Student: How does a binder grip a surface where exposed tryptophans lie among polar and charged side chains? The target is a cellulose-binding domain-containing protein from Streptomyces.

Its sequence: MVGLASPAEAATSATATYAKVSDWGTGFEGKWTVKNTGTTSLASWTVEWDFPSGTSVTSAWDADVTSSGTHWTAKNKSWNGTLAPGASVSFGFNGAGPGAPSGCKLNGGSCDGGSVPGDNPPSAPAVPYTHPPLP

The starting minibinder: MSEFERLWREFERMLAELPPEKAEPAREQGEAMRRAGVSPRMFRRFIKNIRKYIDDVKREMGLPPSG

Backbone model:
Amino acid sequence: MVGLASPAEAATSATATYAKVSDWGTGFEGKWTVKNTGTTSLASWTVEWDFPSGTSVTSAWDADVTSSGTHWTAKNKSWNGTLAPGASVSFGFNGAGPGAPSGCKLNGGSCDGGSVPGDNPPSAPAVPYTHPPLP
Amino acid sequence: MSEFERLWREFERMLAELPPEKAEPAREQGEAMRRAGVSPRMFRRFIKNIRKYIDDVKREMGLPPSG
């Protein structure tokens, strides 16, 4: 007998898919697409990945992108976090350095269409200052 | 004036819409693209994405997007 999942954190199926849109040698344009492939709404989304050392996001749109070392996090903006079943959203960035993302997580779960939590983790306002200083 | 030079001037005007700390990473990438001789088509796509970035920054600051 499978126990009930918590109804307050209802999961959905979703994917986060990366594409390198352009590459000009010393830099590139990357794009992530989040798609709700399940039957319940995704209330918010957070995509996490690793870049190798020397690869970075330099400017981004449609997500709030931050890093800690080689670990990168993109969170929805206030206007694009809710995805109805079947809906997609994309965010993009210009990057520097050689490399591709690895170790993707979507709301803490798999990026490959498995079950993910229906929202991103709550923000912890005091903790984020442990990453390298940003100007 | 060449197509690339026209796009470059537009890019510089766009960067002036940002606080300096937000503009600097985009400027550095644009300069690297210029040095690498990227096509005007690729630079125009880059500029379209910089407009999206600028609009996000302005929206976070409570300003109207795109002028």
């Amino acid at each position: 007998m499978v126990g009930l999942a918590s109804p307050a954190e209802a999961a959905t199926s979703a994917t986060a898919t990366y594409a390198k849109v352009s590459d000009w040698g010393t830099g590139f344009e990357g794009k992530w697409t989040v798609k709700n492939t399940g039957t319940t709404s995704l209330a918010s989304w957070t995509v996490e990945w690793d870049f190798p050392s020397g690869t970075s996001v330099t400017s981004a749109w449609d997500a709030d992108v931050t890093s800690s070392g080689t670990h990168w996090t993109a969170k929805n903006k206030s206007w694009n976090g809710t995805l109805a079943p079947g809906a997609s959203v994309s965010f993009g960035f210009n990057g520097a350095g050689p490399g591709a993302p690895s170790g993707c997580k979507l709301n803490g779960g798999s990026c490959d269409g498995g079950s993910v939590p229906g929202d991103n983790p709550p923000s912890a306002p005091a903790v984020p200052y442990t990453h390298p200083p940003l100007p | 004036m060449s197509e690339f030079e026209r796009l470059w001037r537009e890019f510089e005007r766009m960067l002036a819409e940002l606080p300096p700390e937000k503009a600097e990473p985009a400027r550095e990438q644009g300069e690297a693209m210029r040095r690498a001789g990227v096509s005007p088509r690729m630079f125009r796509r880059f500029i379209k994405n910089i407009r999206k970035y600028i609009d996000d920054v302005k929206r976070e600051m409570g300003l109207p997007p795109s002028g």

Tutor: It has to cover the rings while satisfying their polar neighbours. Binder M33, M42 and F46 gather around target W24, and binder helix 3 runs past target W61, K77 and W79. All structures and binding effects here are computed, not measured. Each variant is compared with the parent, the best design so far.

Student: Would V38Y/E60Y likely compromise the binder's hold on the target?

Tutor: Yes, the predicted hold is far weaker. In the parent, loop residue V38 grazes target W24, while E60 on helix 3 forms a salt bridge with target K77. Tyrosine cannot supply that charge, but the variant has no reliable placement, so the cause is uncertain.

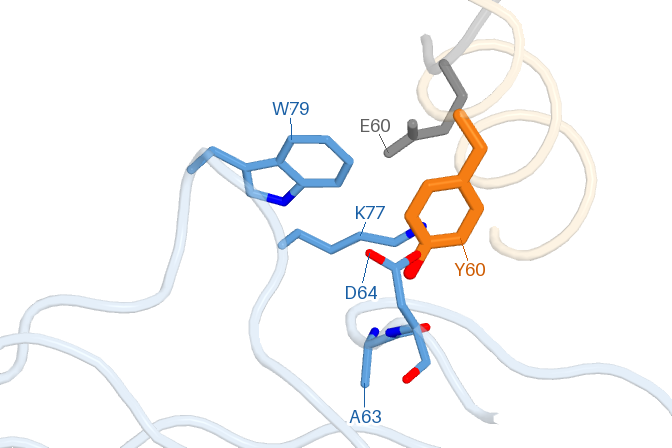
E60Y overlaid on the parent's pose near target D64, K77 and W79, with the old side chain gray, the new one orange and target residues blue. Throughout, dashed lines are the polar contacts of just the one model drawn; a bond that most other predictions lack is treated as absent in the text.

Student: If N49L/I50T were made, would you call the result a stronger or weaker binder?

Tutor: Much weaker, by prediction. On helix 3, the parent's N49 hydrogen-bonds to target E29 and rests against target W61, while I50 only brushes the surface. Leucine cannot make that bond, which may be why no convincing complex emerges.

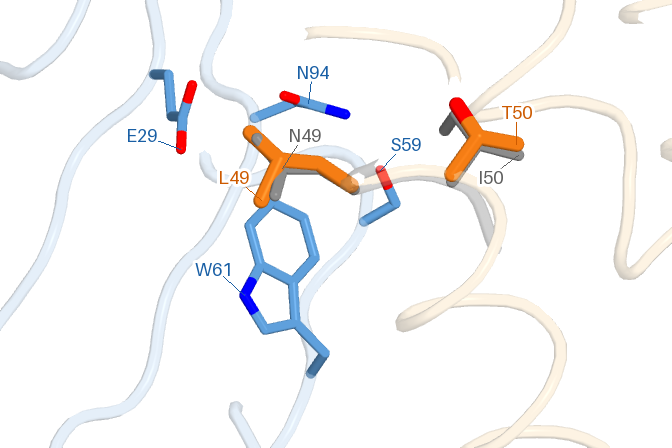
N49L/I50T overlaid on the parent's pose beside target E29, S59, W61 and N94.

Student: How would you characterise the impact of A32S/D56Q on the bound state?

Tutor: The modelled bound state is destabilised. On helix 2, S32 adds hydrogen bonds to target W24 and T26, where alanine had little contact. On helix 3, Q56 keeps the bond to the backbone of target D62, but loses the salt bridge to K77 and contact with W61. Binder M42 also leaves target W24. These losses seem to outweigh the gains, including a salt bridge from binder K52 to target D62.

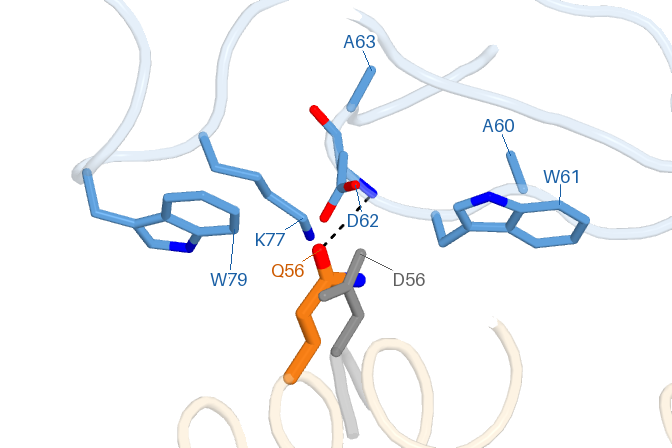
D56Q with target W61, D62, K77 and W79.

Student: Is N49H/R59N likely to loosen the hold?

Tutor: Yes, a severe loss is predicted, with no dependable binding geometry. Histidine may fit poorly where asparagine meets target E29 and W61, and shortening binder R59 may cost its contact with target W79.

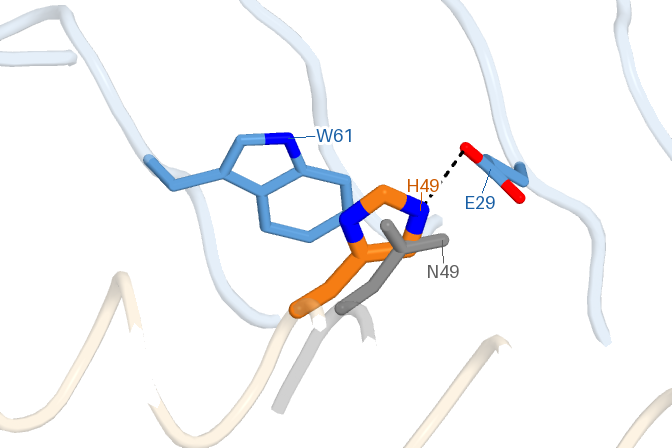
N49H with target E29 and W61.

Student: Would Y53I/D56W make a stronger or weaker binder?

Tutor: Far weaker, in the prediction. The parent's Y53 lies against target S59, and its D56 pairs with target K77. Tryptophan removes that charge and adds bulk, a plausible problem, though the variant's own contacts are unresolved.

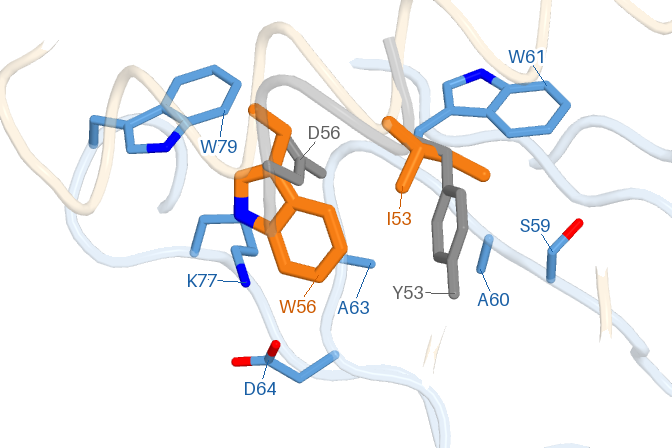
Y53I/D56W with target S59, W61, K77 and W79.

Student: What does R6E/N49T do to the bound state?

Tutor: It is predicted to be greatly stabilised, and this becomes the parent. T49 trades the hydrogen bond to target E29 for one to target N94, while nestling against E29 and W61. Position 6, on helix 1, has no lasting target contact before or after, but its charge reversal could still matter.

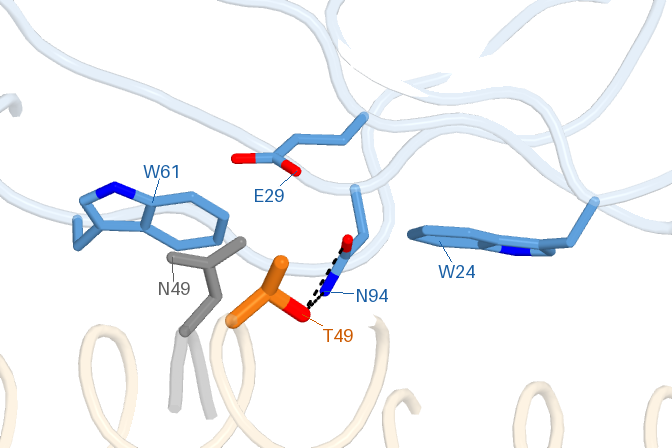
N49T with target W24, E29, W61 and N94.

Student: Would R13E/T49N compromise this parent's hold?

Tutor: Yes, the computed hold weakens. Position 13 on helix 1 stays out of steady contact. The restored N49 hydrogen-bonds to target E29 and N94, and binder R45 exchanges a hydrogen bond to target S22 for packing there and a salt bridge to E29. These contacts do not readily explain the decline.

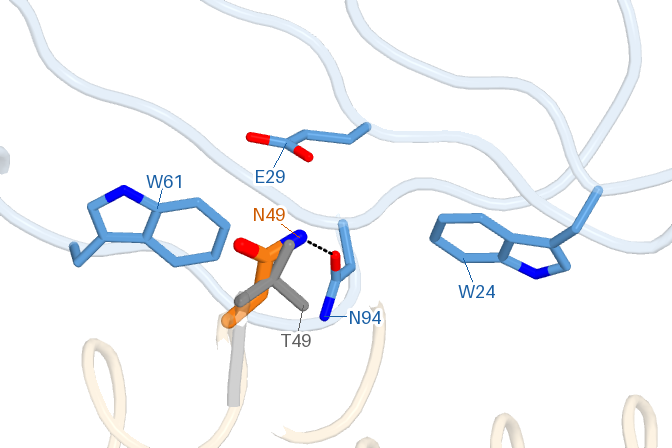
T49N with target W24, E29, W61 and N94.

Student: With M42L/D56N, is the binder stronger or weaker?

Tutor: Weaker, as modelled. L42 on helix 3 touches target W24 as methionine does. N56 retains the contacts with target W61 and the D62 backbone but loses the salt bridge to K77, again suggesting that the charge is useful.

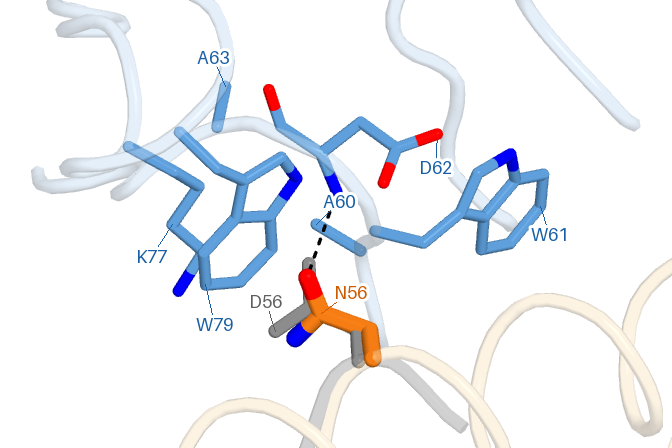
D56N with target W61, D62 and K77.

Student: How does T49N/Y53Q affect the bound state?

Tutor: It is stabilised in the prediction, and both substitutions are carried forward. Where tyrosine simply leans on target S59, Q53 also hydrogen-bonds to it and reaches target A60. N49 bonds to both target E29 and N94, the backbone of binder F46 gains a bond to N94, and binder E60 meets target W79. Since T49N also appears in a losing variant, glutamine may be the useful partner, but its effect is not isolated.

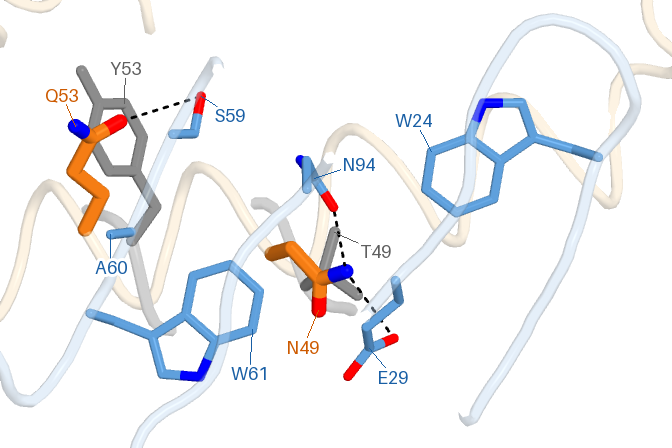
T49N/Y53Q with target E29, S59, A60, W61 and N94.

Student: Would the hold likely suffer with M42D/N49L?

Tutor: Yes, it is expected to suffer greatly, and the binder cannot be placed with confidence. Aspartate puts a charge where methionine covers target W24, and leucine cannot reproduce the hydrogen bonds to target E29 and N94. Either could be costly.

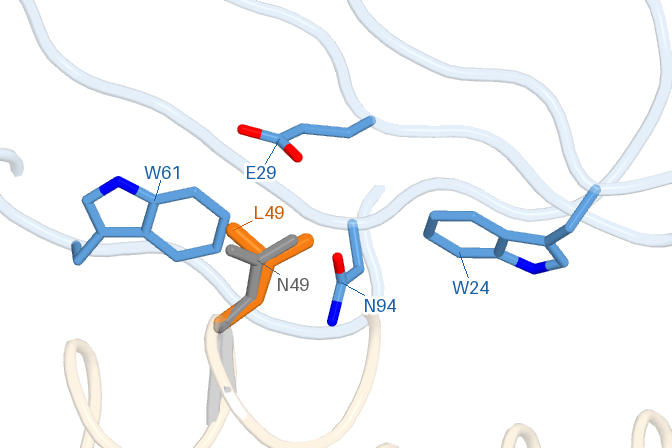
N49L overlaid on the parent's pose near target W24, E29, W61 and N94.

Student: If W8F/A32E were made, would you expect stronger or weaker binding?

Tutor: Stronger binding is predicted, making this the new parent. Neither ring at position 8 on helix 1 engages the target steadily, and E32 only skims target T26, where alanine has no persistent contact. The contacts leave the gain unexplained.

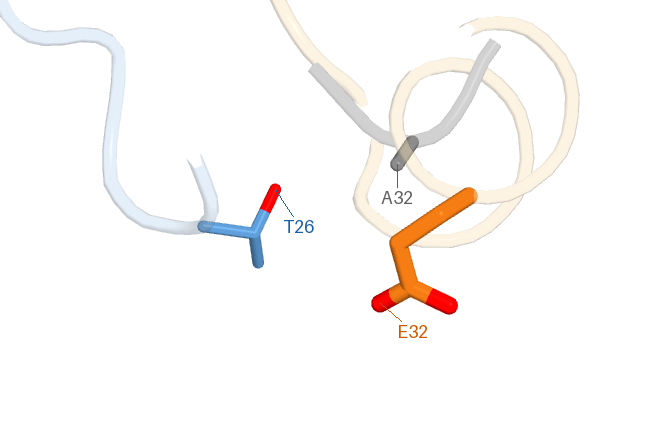
A32E with target T26.

Student: How would you characterise the bound state with Q29A/N49L?

Tutor: Strongly destabilised, by prediction, with no trustworthy arrangement. The parent's Q29, on helix 2, hydrogen-bonds to target T58 and the G95 backbone, and its N49 to target E29 and N94. Removing both amides probably sacrifices two polar anchors.

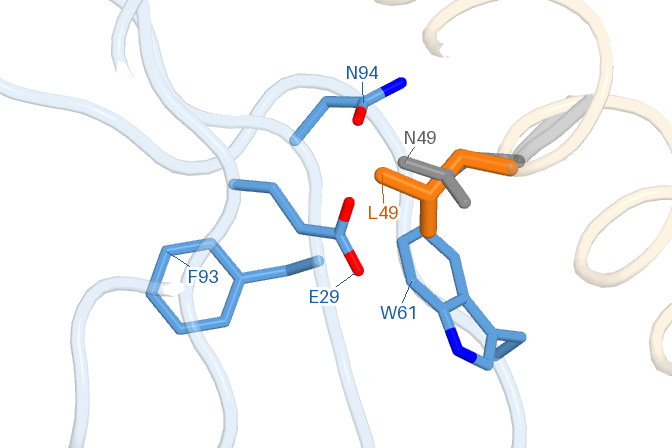
N49L overlaid on the parent's pose near target E29, W61, F93 and N94.

Student: Is L18F/M61L likely to compromise the hold?

Tutor: Yes, the modelled hold is far weaker. Neither binder position, 18 in a loop or 61 on helix 3, keeps contact with the target before or after. Yet binder P25 and Q29 lose their contacts with target T58, while Q53 gains one with target W61. An indirect shift of helix 2 is one possible reason.

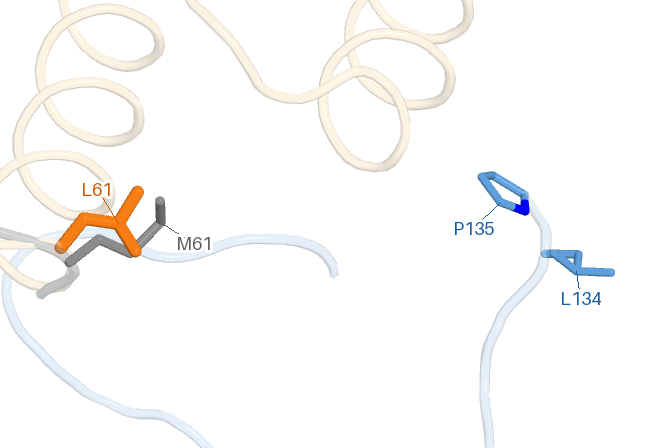
M61L with target L134 and P135.

Student: Would you call Q29L/M61R a stronger or weaker binder?

Tutor: Weaker, according to the prediction. L29 settles against target W24 and N94 but gives up glutamine's bonds to T58 and G95, while R61 finds no steady partner. Binder F46 also loses its W24 contact and its backbone bond to N94. The new hydrophobic contact apparently fails to compensate.

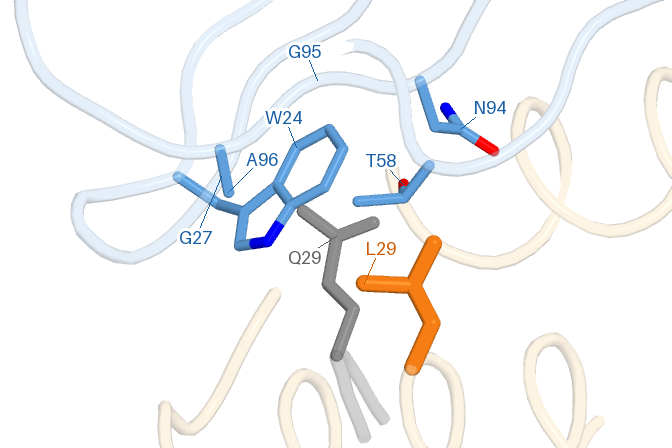
Q29L with target W24, T58, N94 and G95.

Student: What is the impact of Q29W/R59V on the bound state?

Tutor: A large destabilisation is predicted, and the binder's position is uncertain. Tryptophan may be too bulky for glutamine's place by target T58 and G95, and valine may be too short to reach target W79 as arginine does.

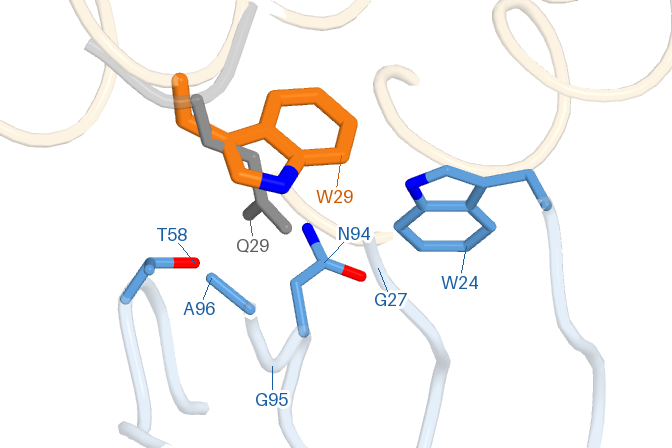
Q29W overlaid on the parent's pose near target W24, T58, N94 and G95.

Student: Would Q29F/E60L likely weaken the hold?

Tutor: Yes, the computed hold drops sharply. F29 touches target W24, T58, N94 and G95 without glutamine's hydrogen bonds, and binder F46 loses the same contacts as with L29. L60 gives up both the salt bridge to target K77 and the contact with W79. Lost polar pairing at both sites may be responsible.

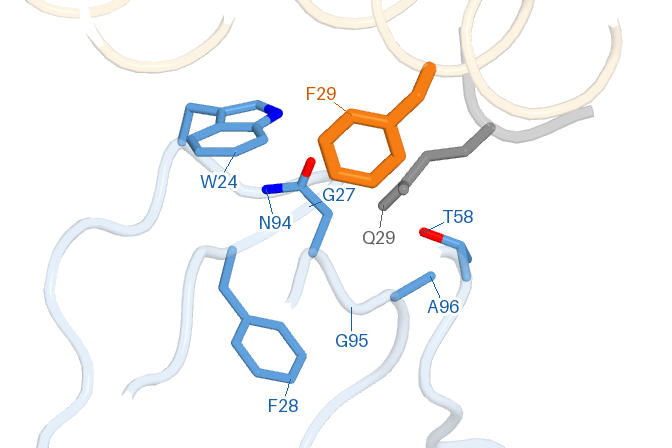
Q29F with target W24, T58, N94 and G95.

Student: Which design comes out best overall?

Tutor: The one carrying R6E/W8F/A32E/Y53Q, with position 49 back at asparagine. It is predicted to bind far better than the start, with a confidently modelled interface.

Its sequence: MSEFEELFREFERMLAELPPEKAEPAREQGEEMRRAGVSPRMFRRFIKNIRKQIDDVKREMGLPPSG

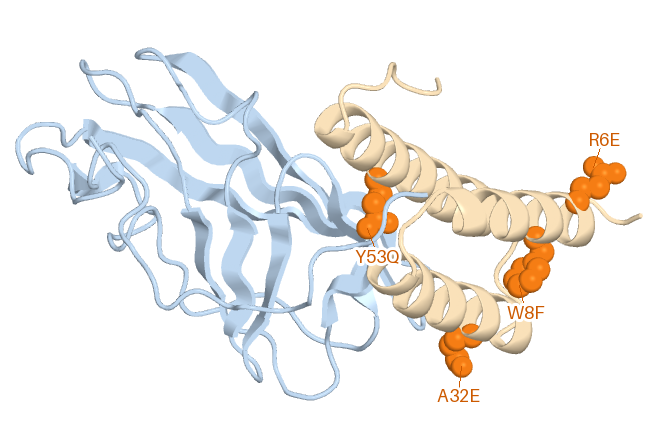
The final complex, with the target pale blue, the binder pale orange and side chains that differ from the start as orange spheres.

Student: What does this target want from a binder?

Tutor: The predictions favor covered tryptophans with polar partners between them. Hydrophobic binder M33, V38, M42 and F46 surround target W24, while the long side chains of binder K52 and R59 lie against target W61 and W79.

They favor glutamine at binder position 29 for target T58 and G95, asparagine or threonine at 49 for target E29 and N94, and glutamine at 53 for target S59. Acidic side chains at 56 and 60 pair with target K77, despite nearby target D62 and D64, and binder R45 pairs with target E29.

They disfavor nonpolar or aromatic residues at binder position 29, leucine or histidine at 49, and loss of the charge at 56 or 60. Because the substitutions come in pairs, these preferences are inferences from recurring patterns.